Mutating a minibinder against antibiotic biosynthesis monooxygenase

The target is antibiotic biosynthesis monooxygenase from a Dehalococcoidia bacterium.

Target sequence: MQSPPSCSRLQDIPCRDGGIAPLARQCRNGRVRFPAPVLYDAPAETTRRRAPMPTVGVVARFTIQADKTDEFARVANEFVVAPSQQEKGCIRYELWQDNEDPTIFAMVEEWESDEDLNAHLANAGSRGGPSLGDYMAGPPDMRRFSKTGG

Starting binder sequence: QIYSKQDLIDLARRKVKEYSETNGKTEPDFQKLFQTVKDQILSMSPEGASRVYKMFKDQPPDSLVVYFLL

Backbone model:
């Protein structure tokens, strides 16, 4: 339950007492439609106590040894990408190669929750196949992201 | 300089622990992640372990986590 009285911040909207109101400030005589204010689109269905779990975005970027890029792509897709896409909470798990430097790759991921991402990391030892780190030419960069909108 | 597998295990323990604390993981969750990383280190050649140590000694924890657990 959000703070109940927000009407004091908006100009009063004439009641729909047989007329059309451009902005509703009073609800006594008709249905009030909230205009879309420029400030914040209130999530009208926030009556649920738990906030929606925000998804977690991950971009991991790394460089692969120059003589191993084709092998890496095959191994990564078979042993890591395909199984990860089947894990609980996986919305996206995709391997991308840079168009200009074929040694540069990114794993682009989205998970329904941080808990699902954590379970994914804990499953790394169960996948079989070679360790993907063995193909890397240097340390990866990893960033976590929050989706900014819907 | 040449680093041993044990050097890399010790570094990984610190990095995975820091990652785990930053991300609110329980002690059992930390132990699972570290054990997975440790098993990979134990399968490395000595030369590989030394190279990986040098790669990560000055890197943030997330970099090592991705390297082993991607």
């Amino acid at each position: 339950m959000q703070s109940p009285p927000s009407c004091s911040r908006l100009q009063d909207i004439p009641c729909r007492d047989g007329g059309i109101a451009p902005l509703a400030r009073q609800c006594r005589n008709g249905r009030v439609r909230f205009p879309a204010p420029v400030l914040y689109d209130a999530p009208a269905e926030t009556t649920r106590r738990r906030a929606p779990m925000p998804t977690v975005g991950v971009v991991a970027r790394f460089t692969i040894q120059a003589d191993k890029t084709d092998e890496f792509a095959r191994v990564a897709n078979e042993f890591v990408v395909a199984p990860s896409q089947q894990e609980k909470g996986c919305i996206r798990y995709e391997l991308w190669q840079d168009n200009e430097d074929p040694t540069i790759f990114a794993m682009v991921e989205e998970w329904e929750s941080d808990e699902d991402l954590n379970a994914h990391l804990a499953n790394a030892g169960s996948r079989g196949g070679p360790s993907l780190g063995d193909y890397m030419a240097g340390p990866p960069d990893m960033r976590r992201f929050s989706k900014t909108g819907g | 300089q040449i680093y041993s597998k044990q050097d890399l295990i010790d570094l990984a323990r610190r990095k995975v622990k820091e990652y785990s604390e930053t991300n609110g993981k329980t002690e059992p969750d930390f132990q699972k992640l570290f054990q997975t990383v440790k098993d990979q280190i134990l399968s490395m050649s000595p030369e590989g372990a030394s190279r990986v140590y040098k790669m990560f000694k000055d890197q943030p924890p997330d970099s090592l986590v991705v390297y082993f657990l991607l």

All structures and binding outcomes here are computed predictions, not measurements.

Does glutamine in place of the binder's Tyr19 improve predicted binding? No, it is a large regression. In the starting design, this first-helix tyrosine rests against the target's Leu121. With glutamine, the candidate has no reliable bound arrangement, so there are no new contacts to compare. A smaller, polar side chain may be a poor partner for leucine. The starting sequence remains the working design.

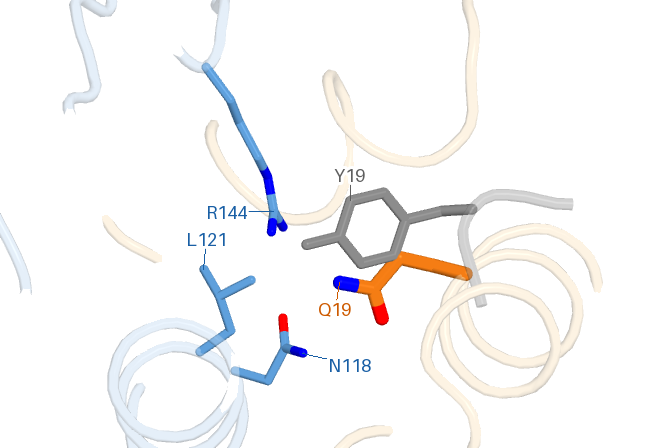
Glutamine (orange) in place of the binder's Tyr19 (gray), with the target's Asn118, Leu121 and Arg144 in blue. These views use one predicted model apiece and draw its polar contacts as dashes; the text goes by what most predictions agree on, which may be fewer bonds.

Does lysine in place of the binder's Tyr67 push predicted affinity up or down? Down, a long way. From the fourth helix, the tyrosine lies against the target's Gly133, Met136 and Pro140 and hydrogen bonds to the Gly133 backbone. The lysine candidate cannot be placed on the target with confidence. A flexible, charged chain probably cannot stand in for a ring on this largely nonpolar patch, and Tyr67 stays.

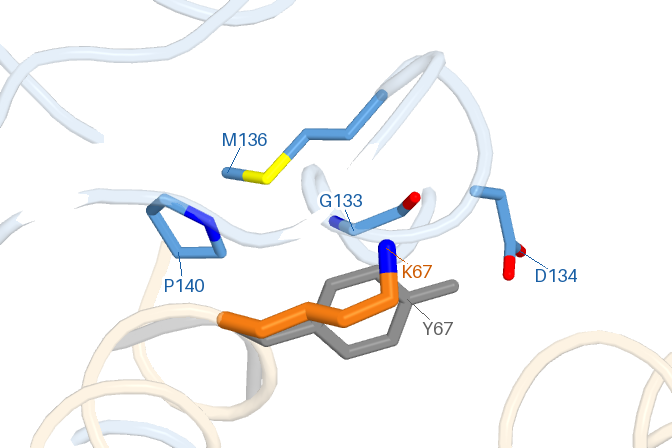
Lysine in place of Tyr67, laid onto the earlier design's pose, with the target's Gly133, Asp134, Met136 and Pro140.

Does tyrosine in place of Leu70, the binder's terminal residue, make it stickier? No, it is predicted to be less sticky. Leucine touches the target's Phe62, Met107 and Leu132, while its backbone hydrogen bonds to Tyr93 and Arg127. Tyrosine reaches additional target residues and bonds to Glu109, but gives up those backbone bonds, with the binder's Leu69 now bonding to Arg127. The binder's Tyr19 and Asp62 also lose packing, which suggests that the bulky ring shifts the fit. Leucine is kept.

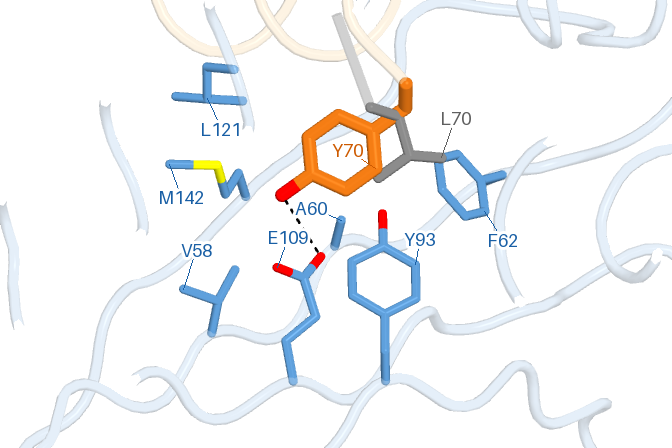
Tyrosine in place of Leu70, with target residues including Ala60, Phe62, Tyr93 and Glu109.

What does leucine in place of the binder's Met55 do to predicted affinity? It reduces it sharply. Methionine, in the third helix, spans the target's Gly138 and Pro139, whereas leucine meets only Gly138. Farther away, the binder's Tyr19 and Lys25 lose packing, and Gln40 loses its hydrogen bond to the target's Ser131. The shorter, branched side chain may change how the whole binder sits. The working design keeps methionine.

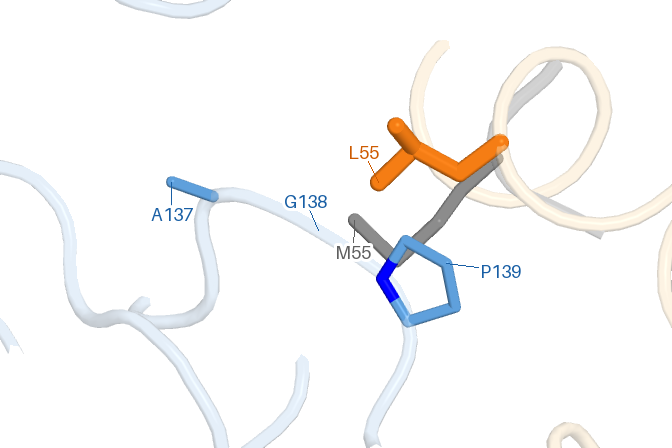
Leucine in place of Met55, with the old binder laid onto the new pose beside the target's Ala137, Gly138 and Pro139.

Is arginine in place of the binder's Leu69 an improvement? No, predicted binding is far worse. This fourth-helix leucine sits against the target's Ala124, and the arginine candidate finds no convincing way to dock. Alanine's methyl group offers nothing to balance a charge, a plausible reason for the loss. The mutation is dropped.

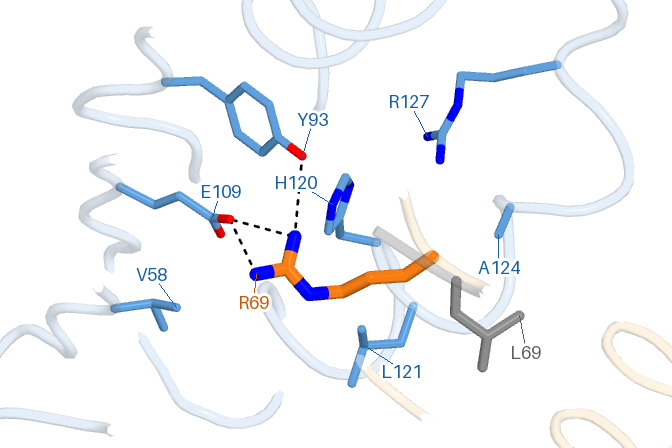
Arginine in place of Leu69, with target residues including His120, Leu121, Ala124 and Arg127.

Which way does methionine in place of the binder's Leu33 move predicted affinity? Up. Both side chains reach from the second helix to the target's Leu121 and Ala122, so the gains appear elsewhere. The binder's Asp29 now meets the target's Ala122, its Thr36 meets Gly125, and its Tyr67 adds a hydrogen bond between its own backbone and that of Gly133. Methionine's flexibility may let the surfaces settle closer together. This candidate becomes the working design.

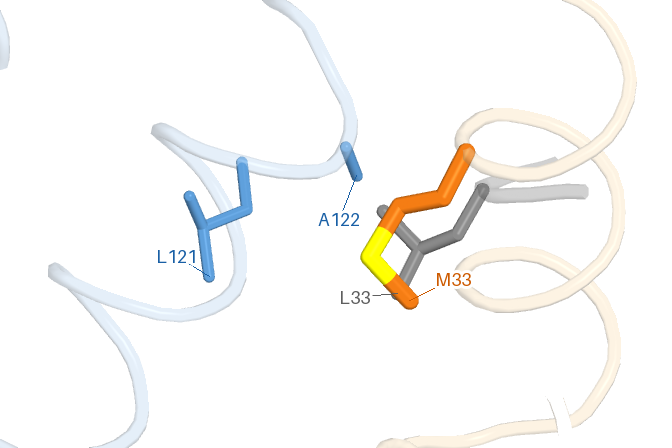
Methionine in place of Leu33, with the target's Leu121 and Ala122.

Does valine in place of Leu70 make this binder stickier? No, less sticky, according to the prediction. In the working design, leucine lies against the target's Phe62 and Met107, with backbone hydrogen bonds to Tyr93 and His120. Valine only grazes the surrounding target residues. One carbon shorter, it seems to lack the reach needed in this arrangement, and leucine stays.

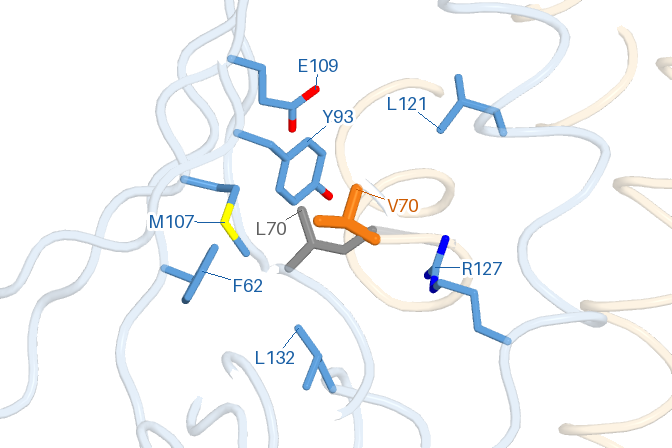
Valine in place of Leu70, with target residues including Phe62, Tyr93, Met107 and Leu132.

What does alanine in place of the binder's Val66 do to predicted affinity? It raises it. Valine, in the fourth helix, contacts the target's Ala60, Pro140 and Met142. Alanine keeps the latter two, while the binder's Leu70 picks up Ala60 and its Val65 reaches Met142. The salt bridge from the binder's Asp62 to the target's Arg144 is lost, but a smaller side chain may let its neighbors fit well enough to outweigh that. Ala66 joins Met33 in the working design.

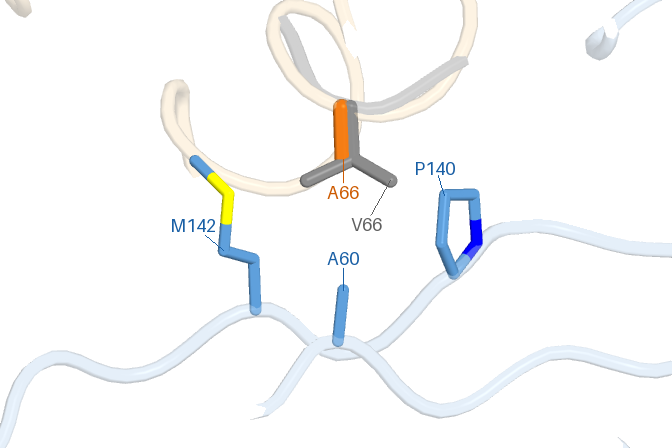
Alanine in place of Val66, with the target's Ala60, Pro140 and Met142.

With Ala66 in the binder, does valine in place of Leu70 improve binding? No, predicted binding is neither better nor worse. Valine now holds on to the target's Phe62 and Met107, though it misses Ala60, and its backbone bonds to Arg127 instead of Tyr93 and His120. The binder's Asp62 regains its salt bridge, and its Tyr19 reaches the target's Met142. The same mutation was harmful earlier, so alanine one turn away apparently makes a shorter residue tolerable. The working design retains Leu70.

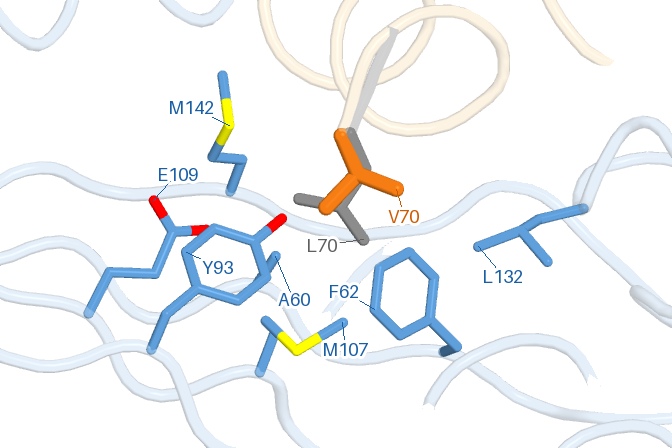
Valine in place of Leu70, with target residues including Ala60, Phe62, Met107 and Met142.

Does tryptophan in place of the binder's Gln59 send predicted affinity up or down? Steeply down. Either residue at this loop position leans on the target's Pro139. Elsewhere, the binder's Tyr19 gains contact with the target's Met142, and its Asp29 parts from Ala122. These small shifts do not explain so large a drop. Glutamine is kept.

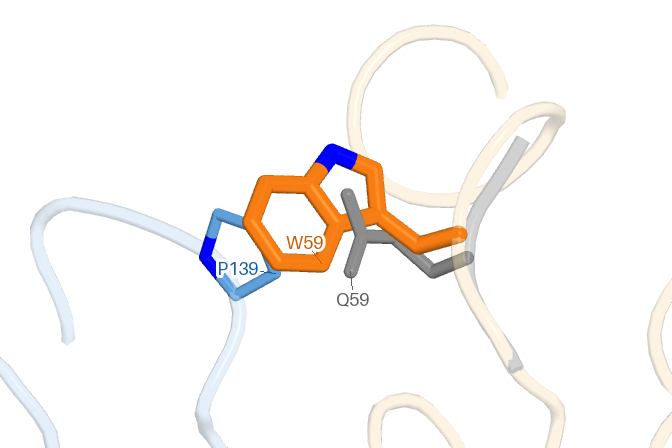
Tryptophan in place of Gln59, with the target's Pro139.

Does arginine in place of Leu69 make the binder stickier now that it carries Met33 and Ala66? No, it is again predicted to be much less sticky. Leucine still rests on the target's Ala124, and arginine again leaves no trustworthy model of the complex. The same result in two backgrounds suggests that a long, charged side chain suits this position poorly. Leu69 stays.

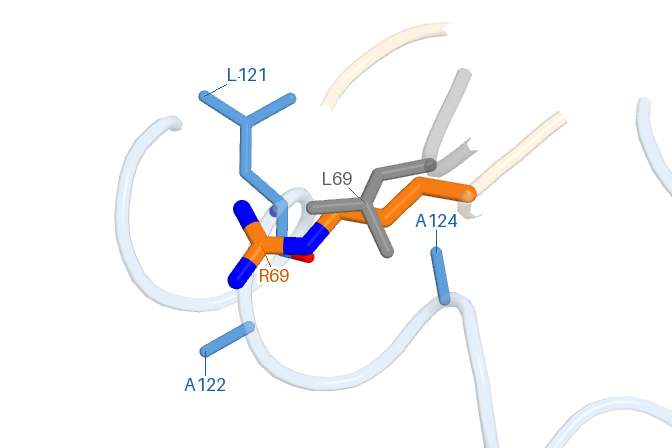
Arginine in place of Leu69, with the target's Leu121, Ala122 and Ala124.

What does proline in place of the binder's Leu70 do to predicted affinity? It leaves it about the same. Proline trades leucine's contacts with the target's Ala60, Phe62 and Met107 for Val80 and Leu132. Its backbone still bonds to His120, and Arg127 replaces Tyr93 as a partner. Meanwhile, the target's Met142 loses the binder's Val65 and gains its Tyr19. These exchanges may roughly cancel, and at the chain's end proline has little helix to disrupt. The working design is unchanged.

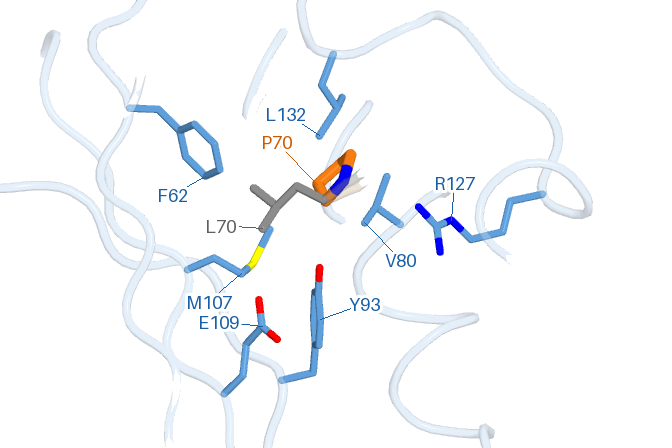
Proline in place of Leu70, with target residues including Phe62, Val80, Arg127 and Leu132.

Does phenylalanine in place of the binder's Tyr19 represent an improvement? No, predicted binding is about level. Phenylalanine keeps the contact with the target's Leu121 and adds Met142, and the binder's Asp62 pairs with the target's Arg144 again. Set beside the earlier glutamine result, this suggests that the ring matters more than the hydroxyl group. Tyrosine is carried forward.

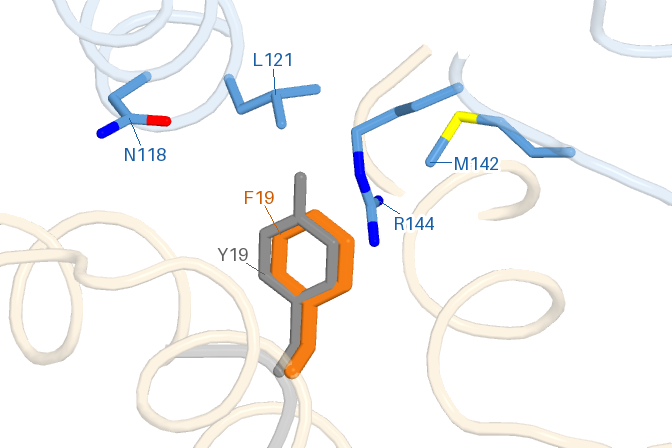
Phenylalanine in place of Tyr19, with the target's Asn118, Leu121, Met142 and Arg144.

Does predicted affinity go up or down with leucine in place of the binder's Phe68? Far down. This fourth-helix phenylalanine has no consistent contact with the target, yet without it the binder's placement becomes uncertain. Interface contacts cannot account for that, though the ring may support the binder's own fold. Phe68 remains.

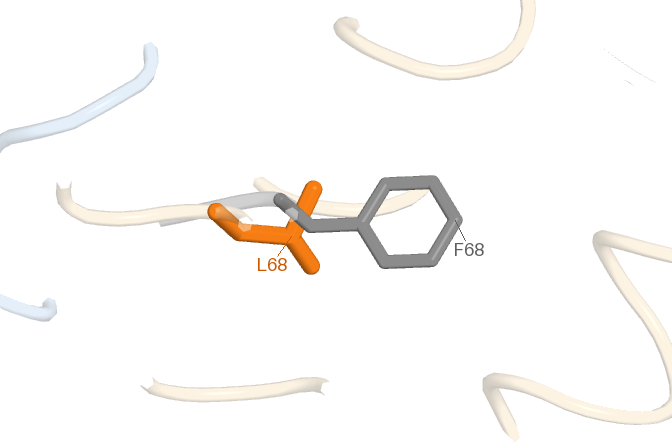
Leucine in place of Phe68, with no target residue near enough to be drawn.

Does valine in place of Lys25 make the binder stickier? Yes, it is predicted to be stickier. Both residues touch the target's Asn118 from the loop after the first helix. With valine, the binder's Tyr19 meets the target's Met142 and hydrogen bonds to Arg144, and the backbone of the binder's Asn23 bonds to Asn118. A hydrogen bond from the binder's Lys32 to the target's Asn123 is lost. Compact, branched valine may steady the loop and position its neighbors. Val25 enters the working design.

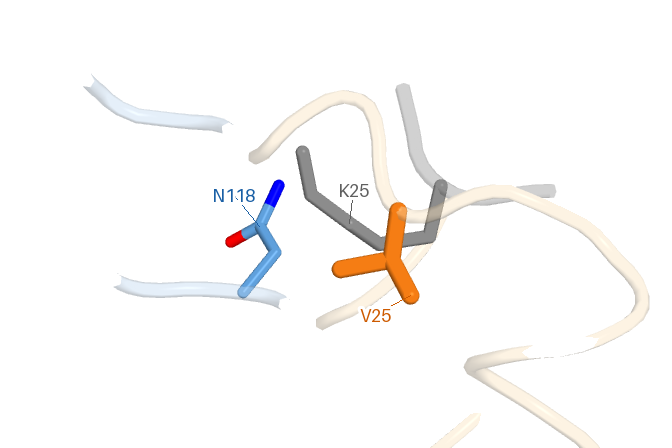
Valine in place of Lys25, with the target's Asn118.

What does arginine in place of the binder's Lys32 do to predicted affinity? It leaves it essentially alone. Both of these long, positive side chains lie against the target's Ala122 from the second helix, and arginine finds no new partner. The working design keeps lysine.

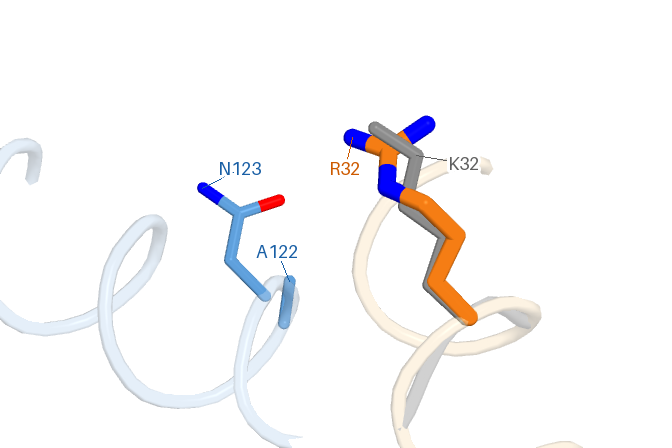
Arginine in place of Lys32, with the target's Ala122 and Asn123.

The best design overall carries valine in place of Lys25, methionine in place of Leu33 and alanine in place of Val66. It is predicted to bind far better than the start, with a confidently modeled interface.

Final binder sequence: QIYSKQDLIDLARRKVKEYSETNGVTEPDFQKMFQTVKDQILSMSPEGASRVYKMFKDQPPDSLVAYFLL

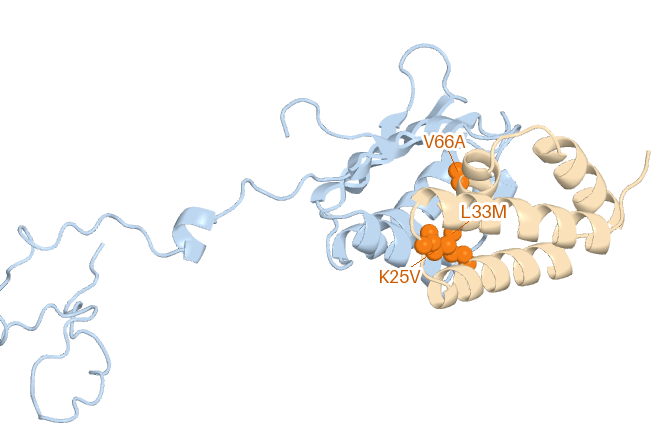
The whole final complex, with the target pale blue, the binder pale orange and the side chains that differ from the start as orange spheres.

For this target, the predictions favor a mostly nonpolar interface built around the binder's fourth helix. That means tyrosine at position 67 against the target's Gly133, Met136 and Pro140, leucine at 69 against Ala124, and a small alanine at 66 beside Pro140 and Met142. At binder position 70, leucine reaches the target's Ala60, Phe62 and Met107 while its backbone makes hydrogen bonds. Valine and proline do about as well there when Ala66 is present.

Around that helix, the predictions favor an aromatic ring at binder position 19 and a flexible methionine at 33, both on the target's Leu121. They also favor valine at 25 beside the target's Asn118, and methionine at 55 across Gly138 and Pro139. The salt bridge to the target's Arg144 appears dispensable.

The binder changes they argue against are lysine at 67, arginine at 69, glutamine at 19, tryptophan at 59 and tyrosine at 70. Even a mild-looking switch to leucine is predicted to be costly at Met55, and also at Phe68, which makes no lasting contact with the target.